# Fitting an antibody to a PilZ domain-containing protein

How does an antibody cover exposed hydrophobic side chains when acidic and basic ones lie right beside them? This site on a PilZ domain-containing protein from Sphingomonadales poses that problem.

Target sequence: MQDHHSLGAARRATRLKLFEPVLLRVQGLPVRAHLLDLSMTGALAHSDSPPQVGDHVVIEASALSVAGRVMWVRAKRFGVHFDLPLPQFTVDRVVRGD

Starting antibody Fv: VH: QVQLQESGPGLVKPSETLSLTCTVSGFSIYDHEIHWVRQAPGKGLEWLGVIAADGLAKYNTPFTSRLTISVDTSKNQFSLKLSSVTAADTAVYYCARGKSKTFDHWGQGTLVTVSS VL: EIVLTQSPDFQSVTPKEKVTITCRASQSVGTILHWYQQKPDQSPKLLIKHASILQSGIPSRFSGSGSGTDFTLTINSLEAEDAATYYCQQTYGDPYTFGQGTKLEIK

All structures and binding changes here come from a model's predictions, not from measurements. Antibody residues carry H: or L: for the heavy or light chain, target residues have no prefix, and numbering is sequential along each chain. Each variant is made from and compared with the reference, the best design so far.

## Around the CDR1 loops

If we make H:Y30→D, do we lose affinity?

Result: Yes, predicted affinity falls. The tyrosine rests against R32. Aspartate could in principle pair with that arginine, but the model cannot place the variant reliably, suggesting that the broad ring matters more than an opposite charge.

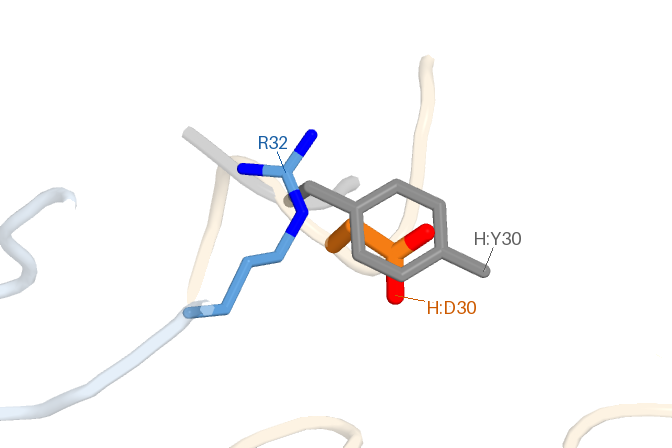
H:Y30→D beside R32, with the old side chain gray, the new one orange and target residues blue. These views use one predicted model apiece and draw its polar contacts as dashes; the text follows the consensus of the predictions, so the two can differ.

Does H:E33→L + H:D54→N + H:S100→M loosen the hold on the target?

Result: Yes, the predicted hold is reduced. In the reference, H:E33 touches F19 and P21 and hydrogen-bonds to H34, H:D54 sits near the similarly charged D48, and H:S100 bonds to the G97 backbone. The variant has no dependable pose, and no single substitution can be blamed.

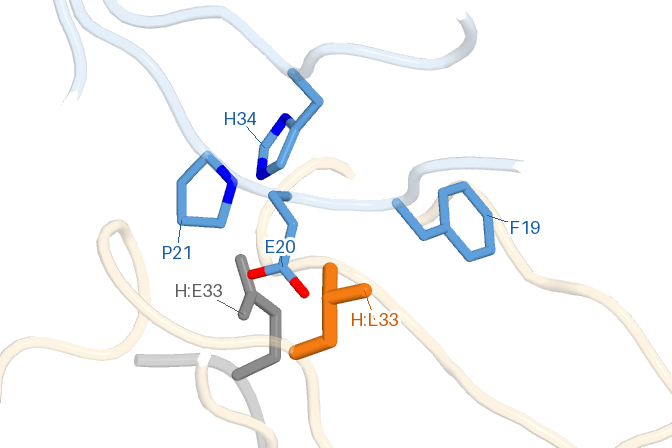
H:E33→L with F19, E20, P21 and H34.

Is binding worse or better with L:G30→R?

Result: Better, by prediction. Glycine in CDR-L1 makes no lasting contact, whereas arginine reaches D92 and forms a salt bridge, the likely source of the gain. L:Y92 also settles against V95. This variant becomes the reference.

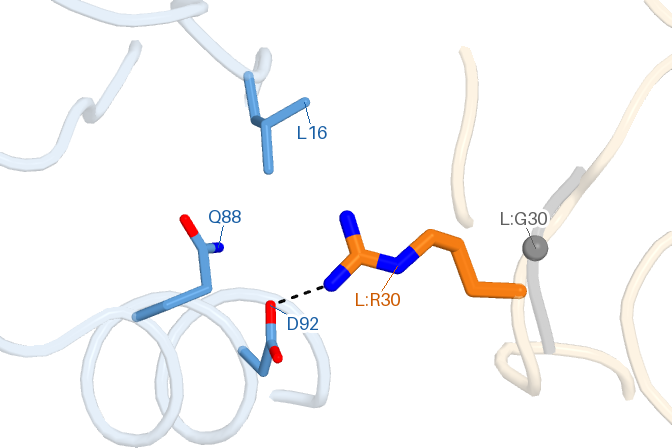
L:G30→R with L16, Q88 and D92.

If we make H:E33→T, does affinity drop?

Result: No, predicted affinity rises greatly, and the substitution is carried forward. Threonine gives up the hydrogen bond to H34 but stays against F19 and P21. In CDR-H3, H:K99 gains a salt bridge to E20 and H:S100 a backbone hydrogen bond to it, while some contacts with R96 and G97 disappear. A small, neutral residue plausibly suits this hydrophobic spot beside E20 better than an acid does.

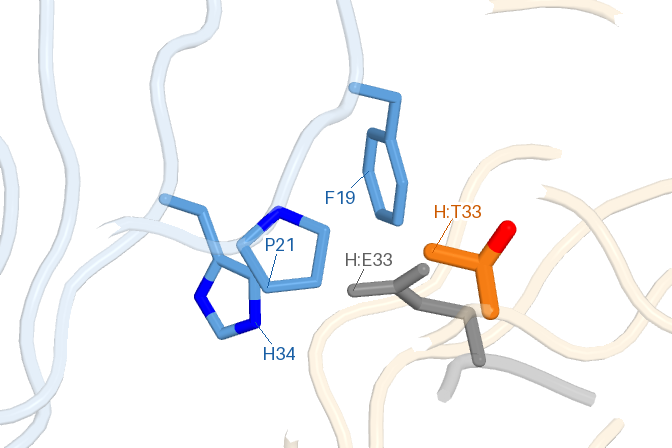
H:E33→T with F19, P21 and H34.

## CDR-H3, CDR-H2 and neighbouring loops

Does H:S100→N weaken the antibody's grip?

Result: Yes, the modelled grip is far weaker. Serine bonds to E20 through its backbone, which asparagine could also do, yet no reliable pose emerges. The contacts do not explain this loss.

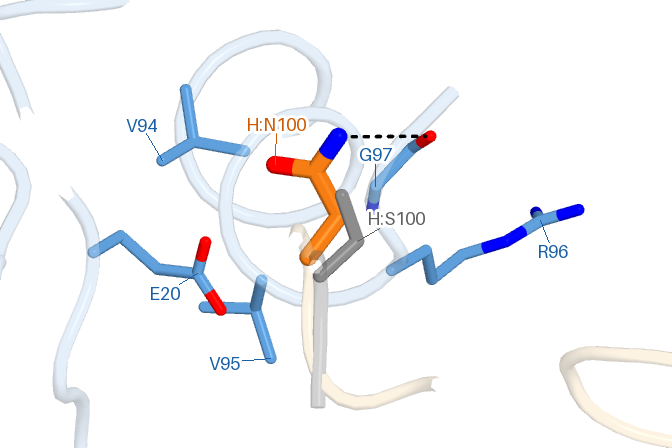
H:S100→N with E20 and V94 through G97.

Is binding worse or better with H:K58→R?

Result: Worse, in the prediction. Both side chains lie against F19 from CDR-H2 and both are positive, so the contacts offer no clear reason.

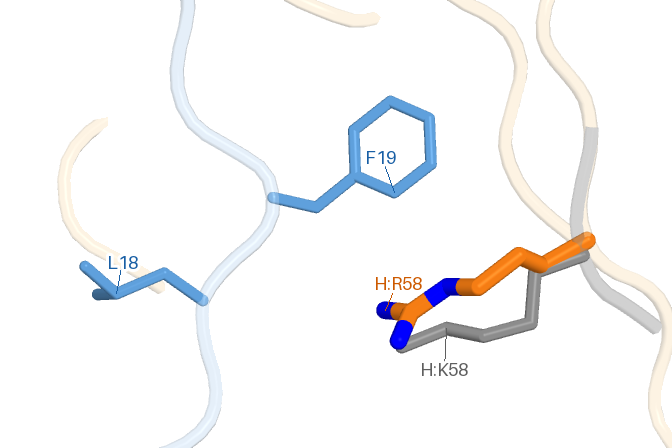
H:K58→R with L18 and F19.

If we make H:D54→N + H:L56→W + L:H50→G, do we lose affinity?

Result: Yes, computed affinity falls sharply, and the pose is uncertain. In the reference, H:D54 hydrogen-bonds to H46, H:L56 covers F19 and H46, and L:H50 in CDR-L2 meets V95 and R96. Tryptophan may crowd its site and glycine leaves no side chain for packing, but the effects cannot be separated.

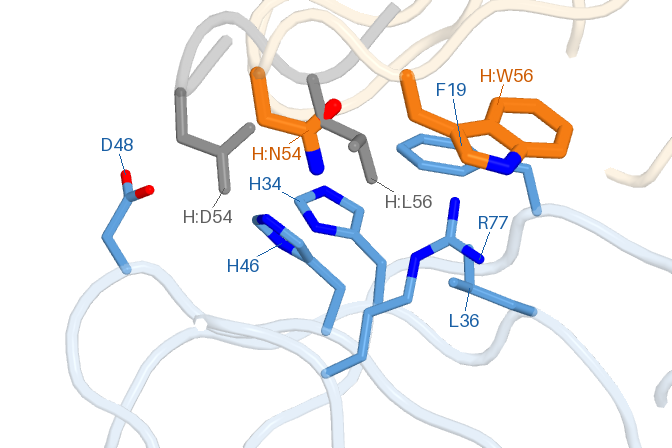
H:L56→W and H:D54→N with F19, H34, H46 and D48.

Does H:Y30→R reduce how well the antibody holds on?

Result: Yes, the predicted hold is greatly reduced. Arginine still touches R32 but puts two positive charges together, and the salt bridge from H:K99 to E20 is lost. Repulsion is a likely contributor. With aspartate also disfavored, this position appears to prefer its neutral ring to either charge.

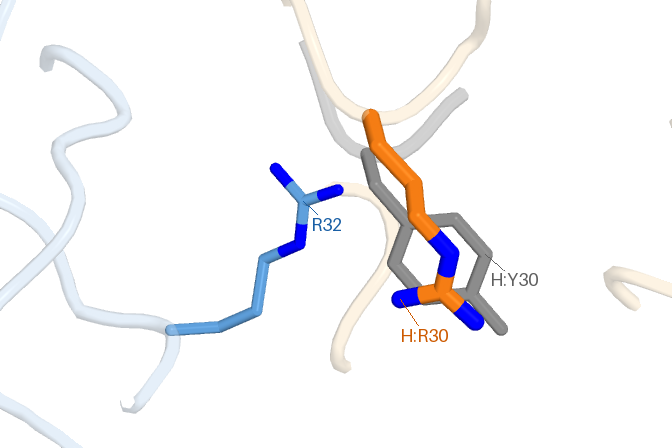
H:Y30→R beside R32.

Is binding worse or better with H:L56→D + H:S100→N + H:K101→L?

Result: Better, as modelled, and all three enter the reference. H:D56 keeps the contacts with F19 and H46 and adds a hydrogen bond to H34. H:N100 retains the backbone bond to E20, bonds to the V94 backbone and touches R96 and G97. H:L101 loses lysine's bond to the K17 backbone but stays against L18 and V95, natural partners for leucine, while L:I32 leaves V95.

No one substitution can take the credit. Since H:S100→N alone is strongly disfavored, its effect seems to depend on its companions.

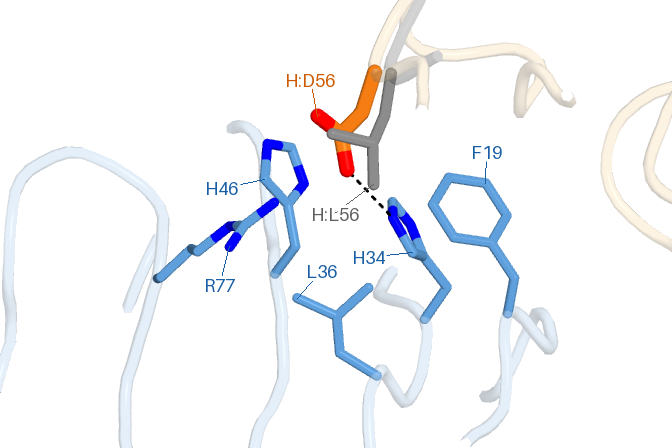
H:L56→D with F19, H34 and H46.

## Facing the target's strands

If we make H:D31→R, does affinity suffer?

Result: Yes, predicted affinity falls steeply. This CDR-H1 aspartate only grazes P21, and the variant cannot be placed with confidence. So slight a contact does not account for the loss.

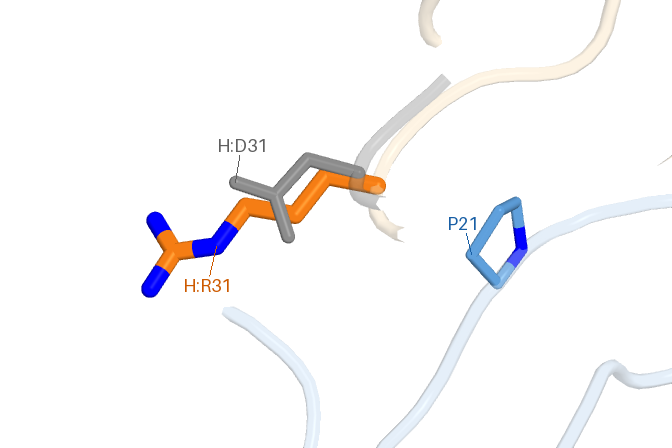
H:D31→R near P21, with the variant laid onto the reference pose.

Does H:Y30→L + H:I51→L + H:L101→P loosen the hold?

Result: Yes, the computed hold is much looser. H:L30 still meets R32 and adds a backbone bond to H34, but H:L51 loses a glancing contact with F19, and H:P101 leaves L18 and V95. The antibody shifts, separating H:T33 from P21 and H:V50 from F19, while H:D54 trades its hydrogen bond to H46 for a salt bridge with R77. The new polar contacts apparently cannot repay the lost packing, though each substitution's share is unknown.

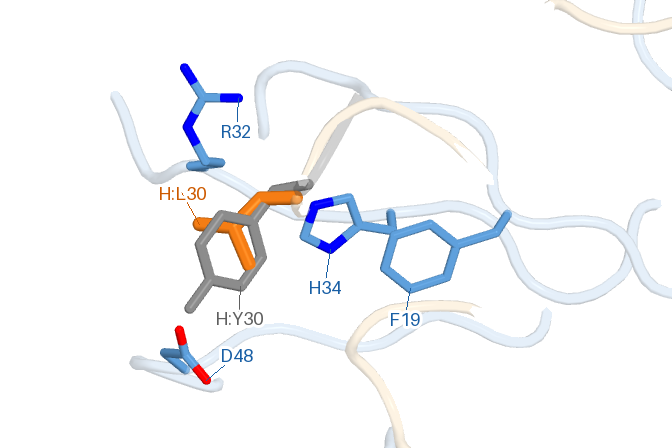
H:Y30→L with R32 and H34, with the reference laid onto the new pose.

Is binding worse or better with H:A52→Q?

Result: Far worse, by prediction. Alanine in CDR-H2 just brushes F19 and H34. Glutamine lies against F19, but the antibody moves: H:Y30 and H:D31 gain bonds to H34, while H:T33 loses P21 and H:V50 loses F19. There is probably too little room for a longer side chain.

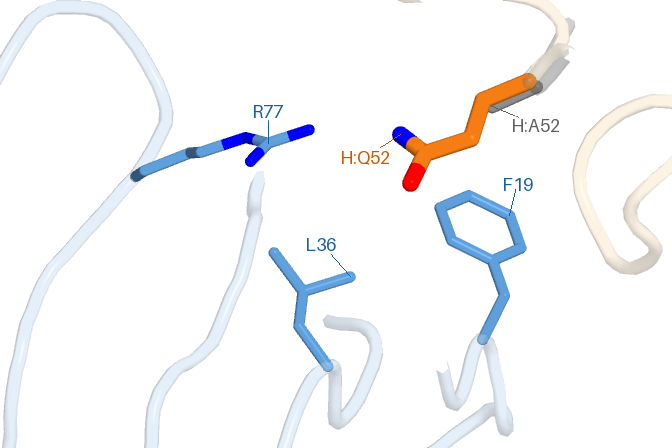
H:A52→Q with F19, L36 and R77, with the reference laid onto the new pose.

## The V95 and F19 patches

If we make L:H50→Q, do we lose affinity?

Result: Yes, predicted affinity falls a long way. Histidine rests on V95 and R96, whereas glutamine finds no stable partner and the pose changes. The flat ring may supply a packing surface that a flexible amide cannot.

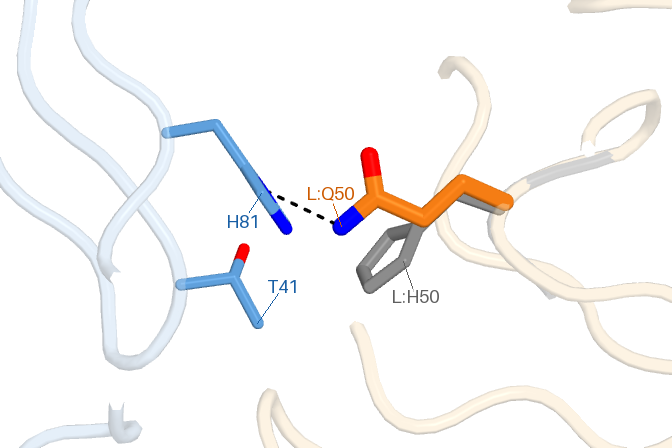
L:H50→Q with T41 and H81, with the reference laid onto the new pose.

Does H:A52→W weaken the grip?

Result: Yes, the expected grip is far weaker, with no trustworthy pose. Tryptophan might seem a good partner for F19, but as with glutamine, the likely obstacle is space.

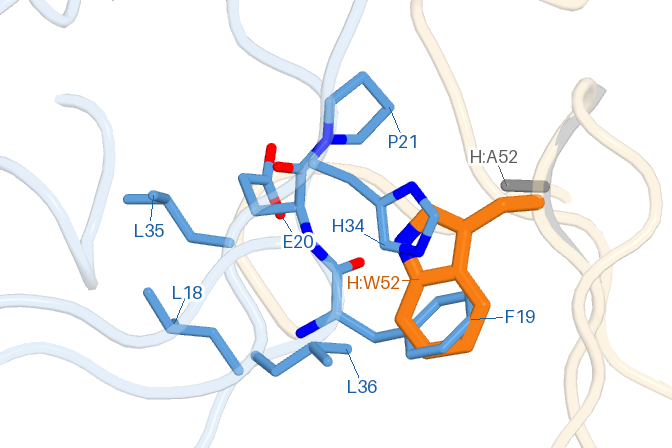
H:A52→W near F19 and H34, with the variant laid onto the reference pose.

Is binding worse or better with H:D56→T?

Result: Far worse in the model, which settles on no clear pose. Aspartate touches F19 and H46 and hydrogen-bonds to H34, and threonine may lack the reach or shape to do so. Leucine serves here in earlier references, so charge alone is an incomplete explanation.

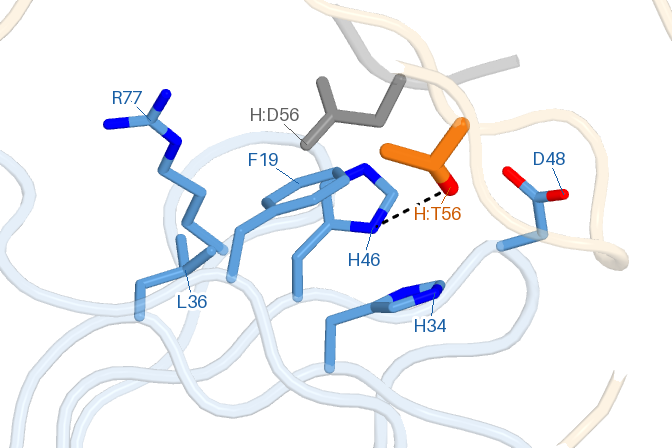
H:D56→T with F19, H34 and H46.

If we make H:T33→D, does affinity drop?

Result: Yes, computed affinity drops heavily, and the placement becomes unreliable. Threonine lies against F19 and P21. Aspartate is similar in size but restores a negative charge near E20, supporting the idea that threonine's advantage over glutamate involves neutrality as well as size.

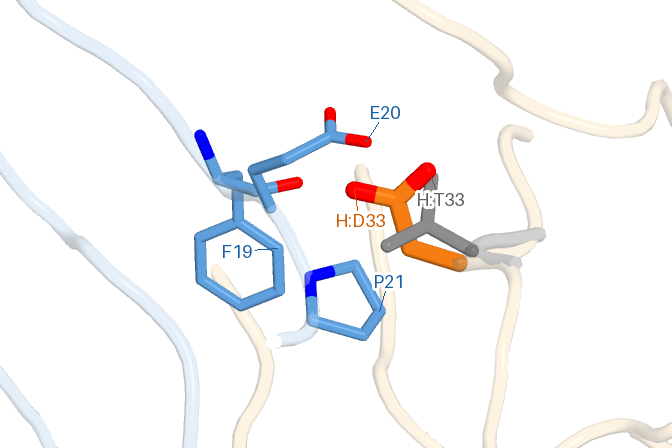
H:T33→D with F19, E20 and P21, with the variant laid onto the reference pose.

Does H:I51→P + H:D54→R + H:L101→V reduce the hold on the target?

Result: Yes, the predicted hold is much reduced. In the reference, H:I51 skims F19, H:D54 bonds to H46 beside D48, and H:L101 covers L18 and V95. Arginine could in principle pair with D48, while proline may distort the backbone and valine shortens the reach. Without a dependable pose or separate variants, the cause stays open.

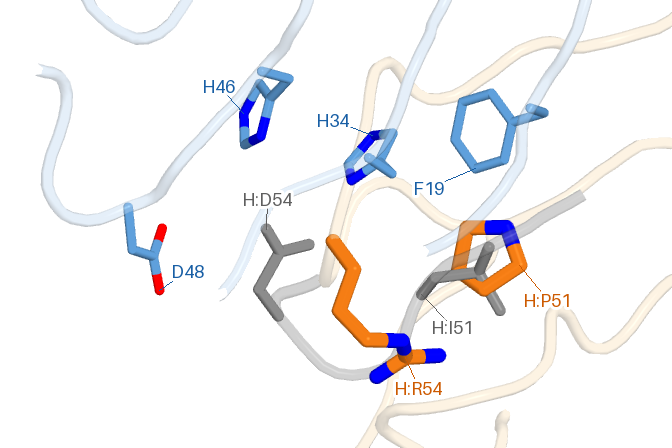
H:D54→R and H:I51→P with F19, H34, H46 and D48, with the variant laid onto the reference pose.

## The whole interface

The best design carries L:G30→R + H:E33→T + H:L56→D + H:S100→N + H:K101→L. It is predicted to bind far better than the starting antibody, with a confidently modelled interface.

Final sequence: VH: QVQLQESGPGLVKPSETLSLTCTVSGFSIYDHTIHWVRQAPGKGLEWLGVIAADGDAKYNTPFTSRLTISVDTSKNQFSLKLSSVTAADTAVYYCARGKNLTFDHWGQGTLVTVSS VL: EIVLTQSPDFQSVTPKEKVTITCRASQSVRTILHWYQQKPDQSPKLLIKHASILQSGIPSRFSGSGSGTDFTLTINSLEAEDAATYYCQQTYGDPYTFGQGTKLEIK

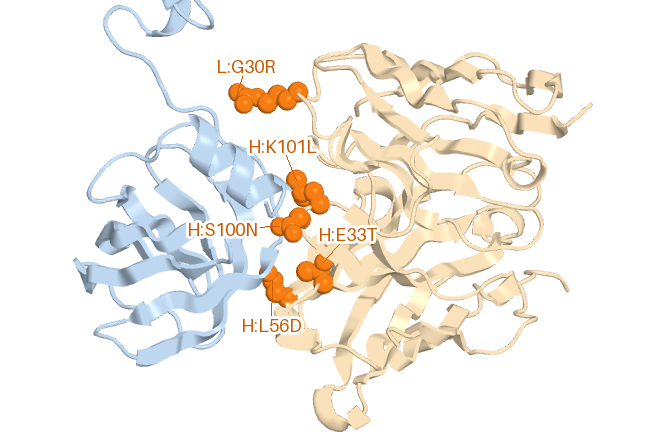
The final complex, with the target pale blue, the antibody pale orange and side chains that differ from the start as orange spheres.

What does this target want from a binder?

Around F19 and P21, the predictions favor compact, uncharged residues: H:T33, H:V50 and H:A52. Beside them, H:D56 and H:D54 hydrogen-bond to H34 and H46, and the ring of H:Y30 rests on R32.

In CDR-H3, the favored design pairs positive H:K99 with E20, uses polar H:N100 to reach the V94 backbone, and sets hydrophobic H:L101 against L18 and V95. H:D56, H:N100 and H:L101 are supported as an improvement only together. On the light chain, the predictions favor the ring of L:H50 against V95 and R96, and the long side chain of L:R30, which first pairs with D92 but lies against L16 in the final model.

They disfavor an acid at H:33, aspartate or arginine at H:30, bulk at H:52, threonine at H:56, glutamine at L:50, and arginine at H:31 or H:58.